Student: What is the target, and where is the site?

Tutor: It is CutA, a divalent-cation tolerance protein from Actinomycetota. The site spans helices, strands and loops.

Student: The target sequence is: MTDACVVLTTFENRDQARPVIDALISERLVACVQMMDIESSYTWQGVVEHEPEVLVLIKTTTVVYPMLEKRLAELHPYDVPEILQIPVASGSRAYLAWMAENTR

The starting binder is this nanobody: QVQLVESGGGLVQAGGSLRLSCAASGSTSGIVSEGWYRQAPGKQRELVATILNTGLTNYADSVKGRFTISRDNAKNTVYLQMNSLKPEDTAVYYCRHGVSYGGPARAYWGQGTQVTVSS

Co-folded model of the target and the binder:
């Protein structure tokens, strides 16, 4: 196991995501953030719904994660936002070092 | 259900100001984001400004420093103060709200209000 993790969260769209992402980067809680357009499927009022969203992949460290989780919950507009930590089993040495250098 | 009504559009000379309003009615407790988009003829709809229920704001680069988004929670109304208007700001302005009740948010749109900036 490395000291790195990827944190998953989602937003309604890129316009909603951007101010939250900018705040997290400026506070040095994340090394970088990647976004992709997705379709989320879920049950709403007994009907399966399909809605566009943005999946956000946050690169940070295990040491920083507790602060990131708290801050993301404070800044995220959703009542119950997706915040899932995925530990990184291995990665290139240079990239892992870069992640550590760019978080707290 | 959320219903959105825009007002405040009109004709204004370049350099002038307008304030747009978007009043929300219905089930407003799930609003997570509020914002303004605009569409000029023959162009794609583009972001102007958004404000999250957490207070964070985002602006298109073309309007930064000239436009200000704000919210009056007591009136369930979001405003767009548009200063130093340019002919390039001419468009139909749409209010948009993102609404979530525990799942992914859904978009609700107003019917639009015309802003015309004459040179």
């Amino acid at each position: 196991m490395t000291d790195a993790c990827v944190v998953l969260t989602t937003f309604e769209n890129r316009d909603q995501a951007r101010p939250v992402i900018d705040a997290l980067i400026s506070e040095r809680l994340v090394a970088c953030v990647q976004m992709m357009d997705i379709e989320s499927s879920y049950t709403w009022q007994g009907v399966v719904e399909h809605e566009p969203e943005v999946l956000v992949l946050i690169k940070t460290t295990t040491v920083v994660y507790p602060m990131l989780e708290k801050r993301l919950a404070e800044l995220h507009p959703y009542d119950v936002p997706e915040i899932l930590q995925i530990p990184v089993a291995s990665g290139s040495r240079a990239y892992l070092a870069w992640m550590a250098e760019n978080t707290r | 259900q959320v219903q959105l009504v825009e007002s405040g559009g009109g004709l204004v000379q370049a350099g002038g100001s307008l304030r747009l309003s978007c009043a929300a009615s219905g089930s407003t407790s799930g609003i997570v984001s509020e914002g303004w988009y605009r569409q000029a003829p023959g162009k794609q709809r583009e972001l102007v400004a958004t404000i999250l229920n957490t207070g964070l704001t985002n602006y298109a680069d073309s309007v930064k420093g000239r436009f200000t988004i704000s919210r009056d929670n007591a009136k369930n109304t979001v405003y767009l103060q548009m200063n130093s208007l340019k002919p390039e700001d001419t468009a139909v302005y749409y209010c948009r709200h993102g609404v979530s009740y525990g799942g992914p948010a859904r978009a609700y749109w107003g019917q639009g209000t015309q802003v015309t900036v004459s040179s």

Tutor: Numbering runs sequentially along each chain, without an antibody scheme. All structures and binding outcomes here are computational estimates, and none has been measured.

Student: What does L56F do in the binder's CDR2?

Tutor: It ranks worse than the start. Neither has a reliable pose, so contacts cannot say why.

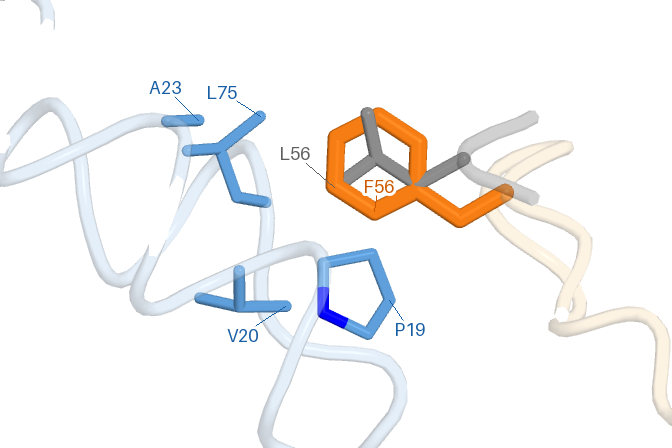
L56F near target P19, V20, A23 and L75, with the old side chain gray, the new one orange and target residues blue. In every panel, a dashed line is a polar contact in that particular model; the text follows the consensus of the predictions, so the two can differ.

Student: And P104R, in CDR3?

Tutor: The ranking is about the same. Arginine adds charge and flexibility, but the pose remains uncertain and the starting design stays.

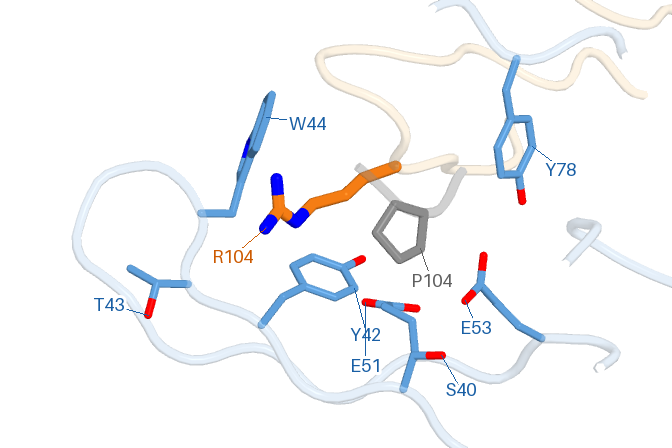
P104R near target Y42, E51 and E53.

Student: What about R96H, at the base of CDR3?

Tutor: The calculation favors it. A credible pose emerges, with H96 hydrogen-bonding to target E12. The shorter side chain may fit this acid better than arginine does. This variant becomes the best design so far.

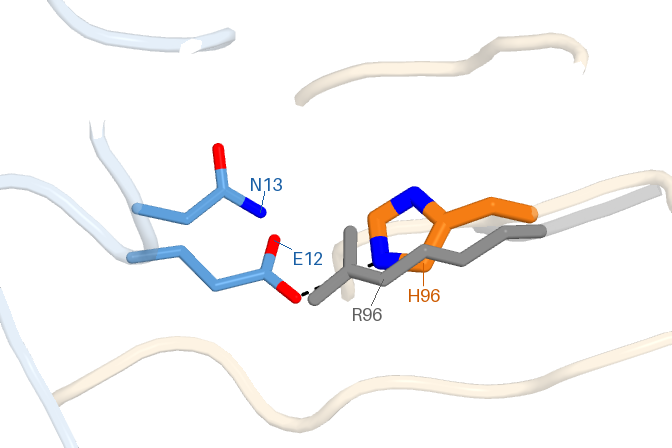
R96H near target E12 and N13.

Student: Suppose we add A107N, in CDR3.

Tutor: That ranks far worse. Alanine just grazes target E12, and with asparagine the pose becomes unreliable. There may be little room for a larger polar group.

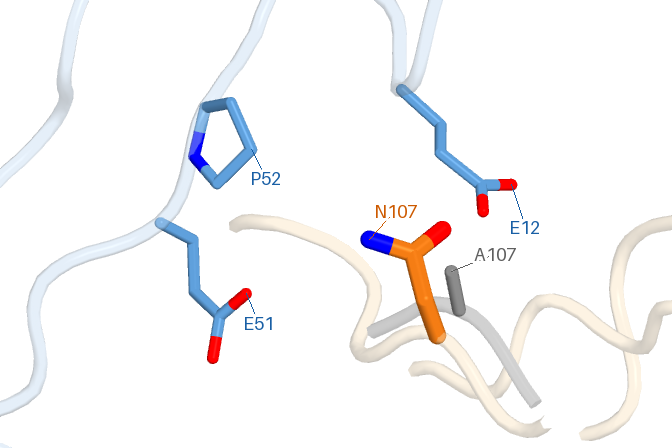
A107N near target E12, E51 and P52.

Student: How does T50N fare in CDR2?

Tutor: It is predicted to be very harmful. Threonine lightly contacts target D15, while asparagine leaves no dependable pose. Losing threonine's branched, partly nonpolar shape may be the cost.

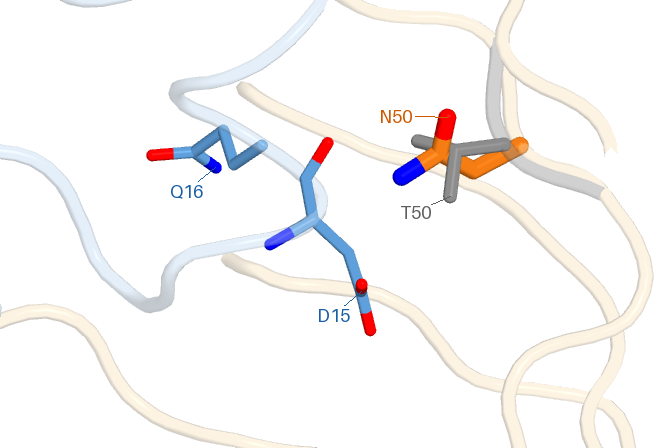
T50N overlaid on the earlier design's pose, near target D15 and Q16.

Student: What does L56F do with H96 present?

Tutor: The calculation strongly disfavors it. Leucine rests against target P19, V20 and L75, a hydrophobic patch on the helices. With phenylalanine the placement is uncertain, perhaps because the rigid ring fits that patch poorly.

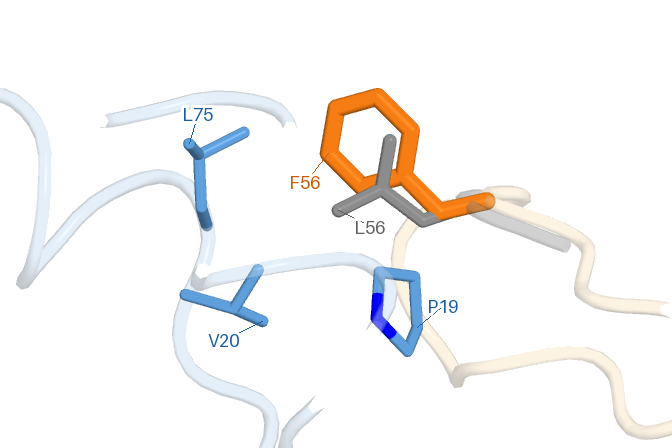
L56F overlaid on the earlier design's pose, near target P19, V20 and L75.

Student: And P104F, in CDR3?

Tutor: It ranks better and is carried forward. Proline lies against target Y42, E51 and E53, whereas phenylalanine lies against S40 and Y42, where an aromatic ring plausibly suits the tyrosine. Binder S100 gains packing on target Y78, and the backbone hydrogen bond from binder A105 switches from target Y78 to E53.

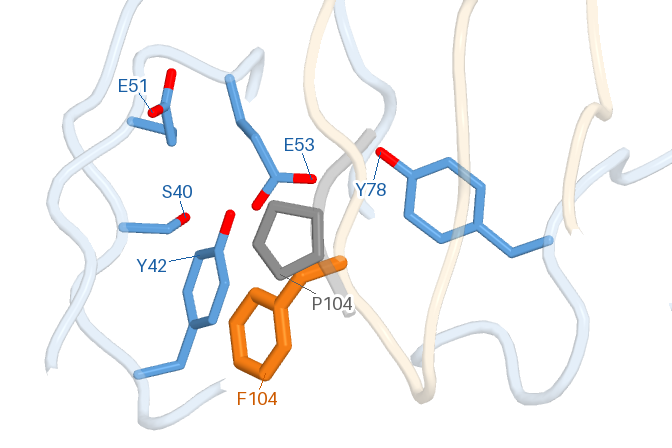
P104F near target S40, Y42, E51 and E53.

Student: What happens with S100Y, in the same loop?

Tutor: This variant ranks far worse. Serine sits against target Y78, but tyrosine yields no trustworthy pose. A large ring may crowd the loop.

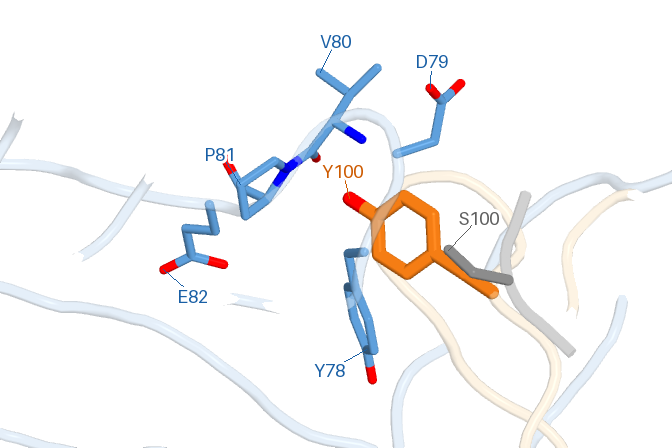
S100Y overlaid on the earlier design's pose, near target Y78, D79 and V80.

Student: How about G98D, also in CDR3?

Tutor: It is strongly disfavored by the calculation. Glycine only brushes target E12, and aspartate leaves the pose unresolved. Adding bulk and negative charge beside a glutamate is a likely cause.

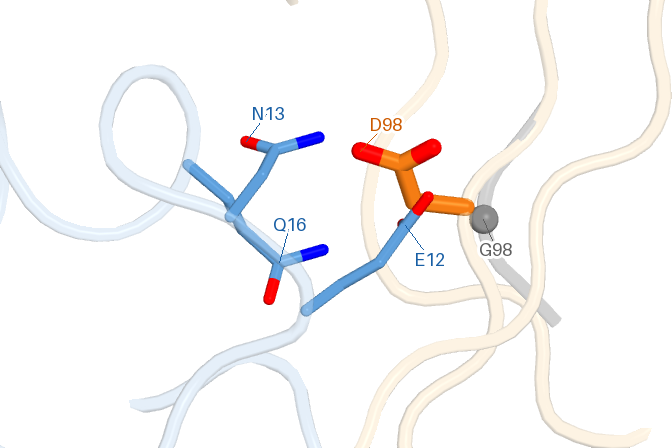
G98D overlaid on the earlier design's pose, near target E12, N13 and Q16.

Student: What does V32F do in CDR1?

Tutor: The prediction is that it does considerable harm. Valine contacts target P77, and phenylalanine reaches E12 and Y78 too. Binder G103 even gains hydrogen bonds to target T10 and V80. But framework Y37 loses its hydrogen bond and packing with target D15, and binder T54 loses its bond to the target L75 backbone. The ring seems to buy local contact by shifting the binder off the helices.

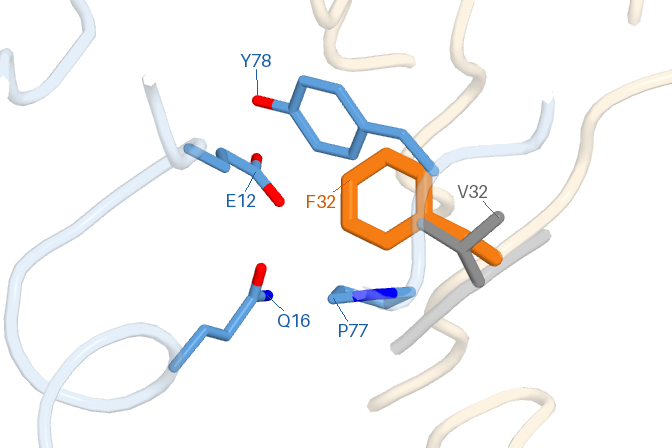
V32F near target E12, P77 and Y78.

Student: And G102D, in CDR3?

Tutor: It ranks far worse. Glycine makes a backbone-to-backbone hydrogen bond with target V80, which aspartate gives up for a glancing contact with W44. The bond from binder T54 to target L75 also goes. The loop may need a shape that glycine adopts more easily.

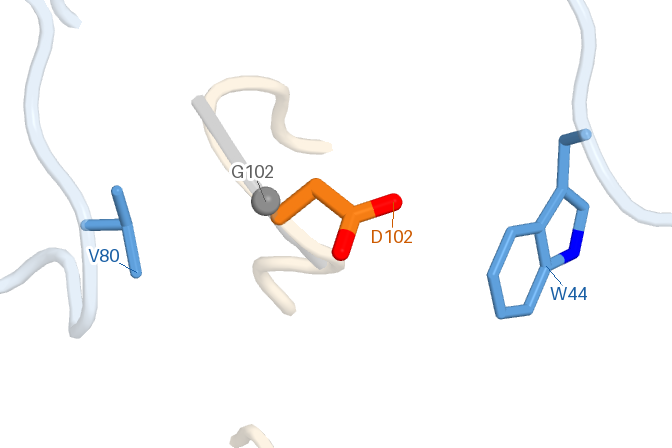
G102D near target W44 and V80.

Student: What about A105G, further along that loop?

Tutor: This mutation is predicted to be helpful, giving a new best design so far. Alanine contacts target E12 and Y78, and its backbone hydrogen-bonds to E53. Glycine gives up that packing, but its backbone bonds to Y78 as well as E53, and binder R106 now meets target W44. Removing the methyl probably lets the backbone settle more comfortably.

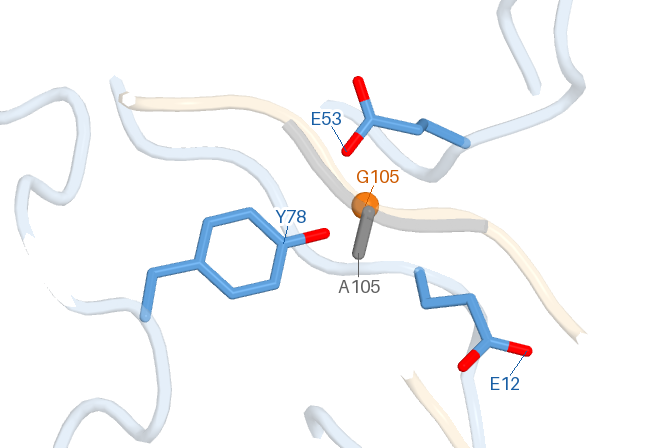
A105G near target E12, E53 and Y78.

Student: How does L56F fare on this background?

Tutor: It ranks far worse. Phenylalanine keeps leucine's contacts with target P19, V20 and L75 and adds A23. However, binder Y37 stops packing on target D15, binder L52 leaves target P77, and binder T54 loses its bond to L75. The ring appears to displace its neighbors.

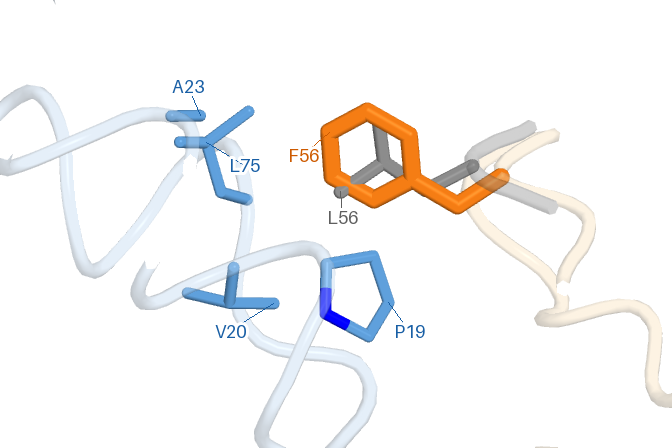
L56F near target P19, V20, A23 and L75.

Student: And T50I, in CDR2?

Tutor: The calculation favors it, and it is kept. Where threonine scarcely reaches target D15, isoleucine packs against D15 and Q16. Binder Y37 gains a hydrogen bond to target N13, and binder N58 gains one to the D15 backbone. Even polar residues offer carbon surfaces to pack against, which may explain why branched, nonpolar isoleucine suits this spot and asparagine does not.

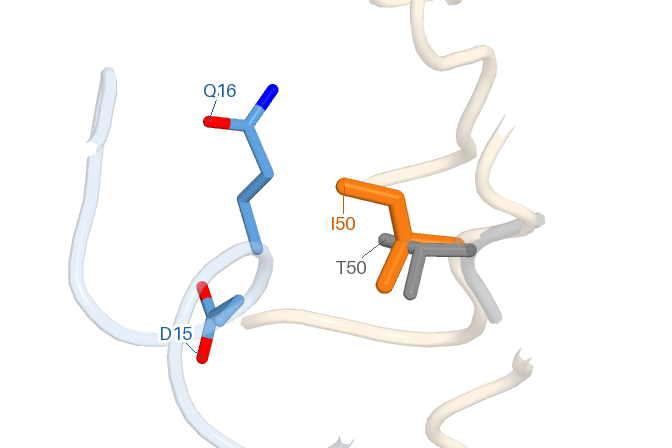
T50I near target D15 and Q16.

Student: What does G103D do in CDR3?

Tutor: It ranks worse. Aspartate retains glycine's backbone bond with target V80 and adds contact with P81 and E82, but the nearby charge of E82 probably repels it. Binder G102 loses its own bond to V80, and the hydrogen bonds just gained by Y37 and N58 disappear.

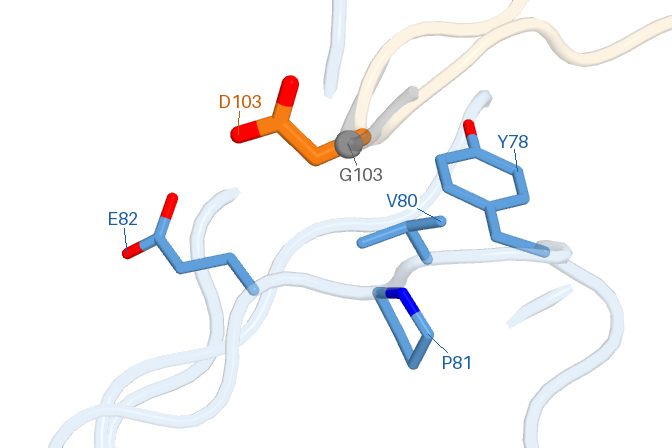
G103D near target V80, P81 and E82.

Student: How about T57I, in CDR2?

Tutor: It is predicted to be harmless, with no real gain, so threonine stays. Either residue only skims target P19, which suggests this side chain matters little.

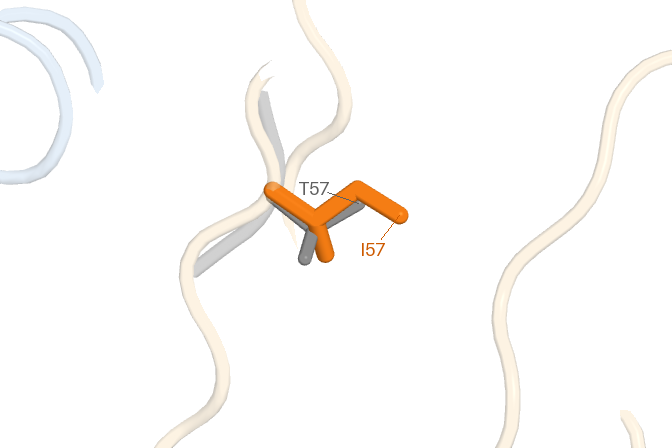
T57I, with no target residue close enough to be drawn.

Student: And N53I, in the same loop?

Tutor: The ranking hardly moves, and asparagine stays. Isoleucine keeps the packing on target P77 but cannot make asparagine's hydrogen bond to its backbone, and binder I50 loses contact with target D15. Better nonpolar contact with the proline might compensate, though the contacts do not establish that.

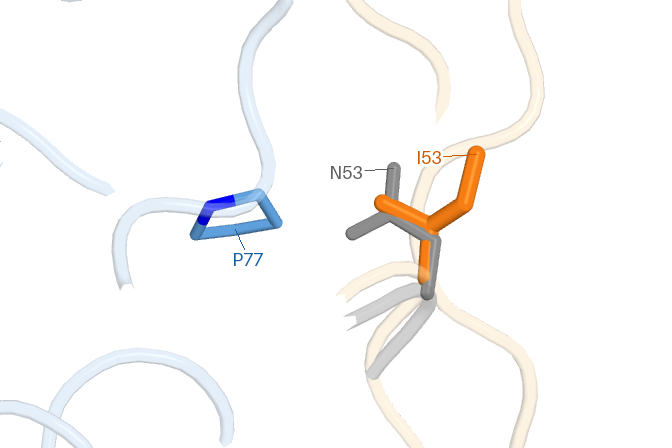
N53I near target P77.

Student: What happens with S100H, in CDR3?

Tutor: The calculation disfavors it. Histidine contacts target Y78 as serine does, but binder G102 and G103 lose their backbone bonds with target V80, and binder Y37 loses its bond to target N13. As with tyrosine, a ring here seems to disturb the loop.

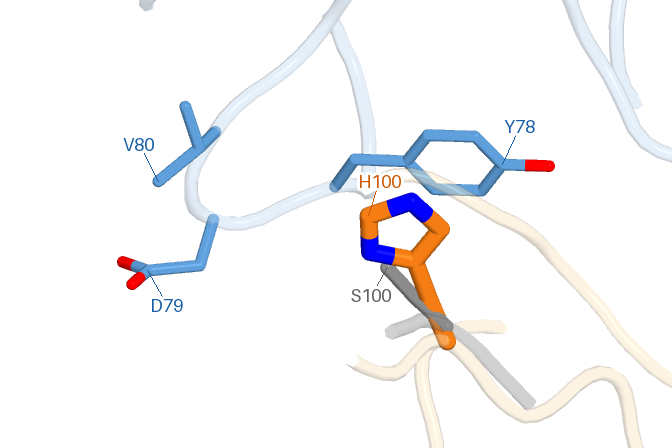
S100H near target Y78, D79 and V80.

Student: Which design is best overall?

Tutor: The one carrying R96H, P104F, A105G and T50I. It ranks far better than the start, and its interface is predicted with confidence. Its sequence is: QVQLVESGGGLVQAGGSLRLSCAASGSTSGIVSEGWYRQAPGKQRELVAIILNTGLTNYADSVKGRFTISRDNAKNTVYLQMNSLKPEDTAVYYCHHGVSYGGFGRAYWGQGTQVTVSS

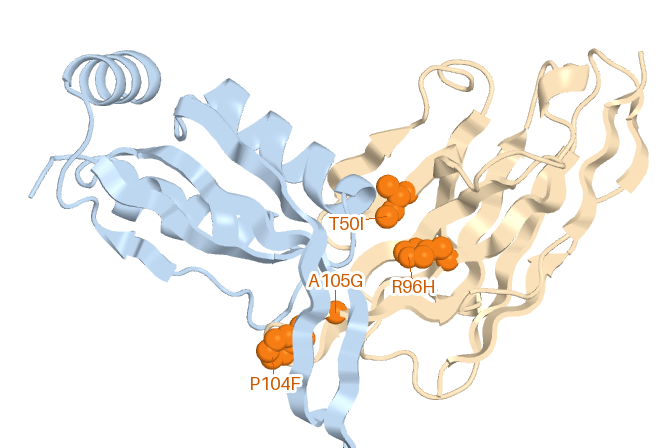
The final complex, with the target pale blue, the binder pale orange and side chains that differ from the start as orange spheres.

Student: What does this target want from a binder?

Tutor: Around the helices, the predictions favor aliphatic side chains of moderate size: binder I50 on target D15 and Q16, L52 on Q16, P19 and P77, and L56 on P19, V20 and L75. Hydrogen bonds surround them, from binder H96 to target E12, S33 to Q16, Y37 to N13 and D15, and T54 and N58 to the target backbone.

In CDR3, they favor an aromatic F104 against target Y42, a small S100 beside Y78, and glycines at 102, 103 and 105, whose backbones bond to target V80, E53 and Y78. Binder Y101 rests on target W44, and R106 forms salt bridges with E49 and E51, though neither is tested by mutation.

They disfavor rings at binder positions 32, 56 and 100, aspartate at 98, 102 and 103, and asparagine at 50 and 107, while 53 and 57 tolerate isoleucine. A larger side chain is predicted to help when it fills space and leaves the surrounding hydrogen-bond network largely intact.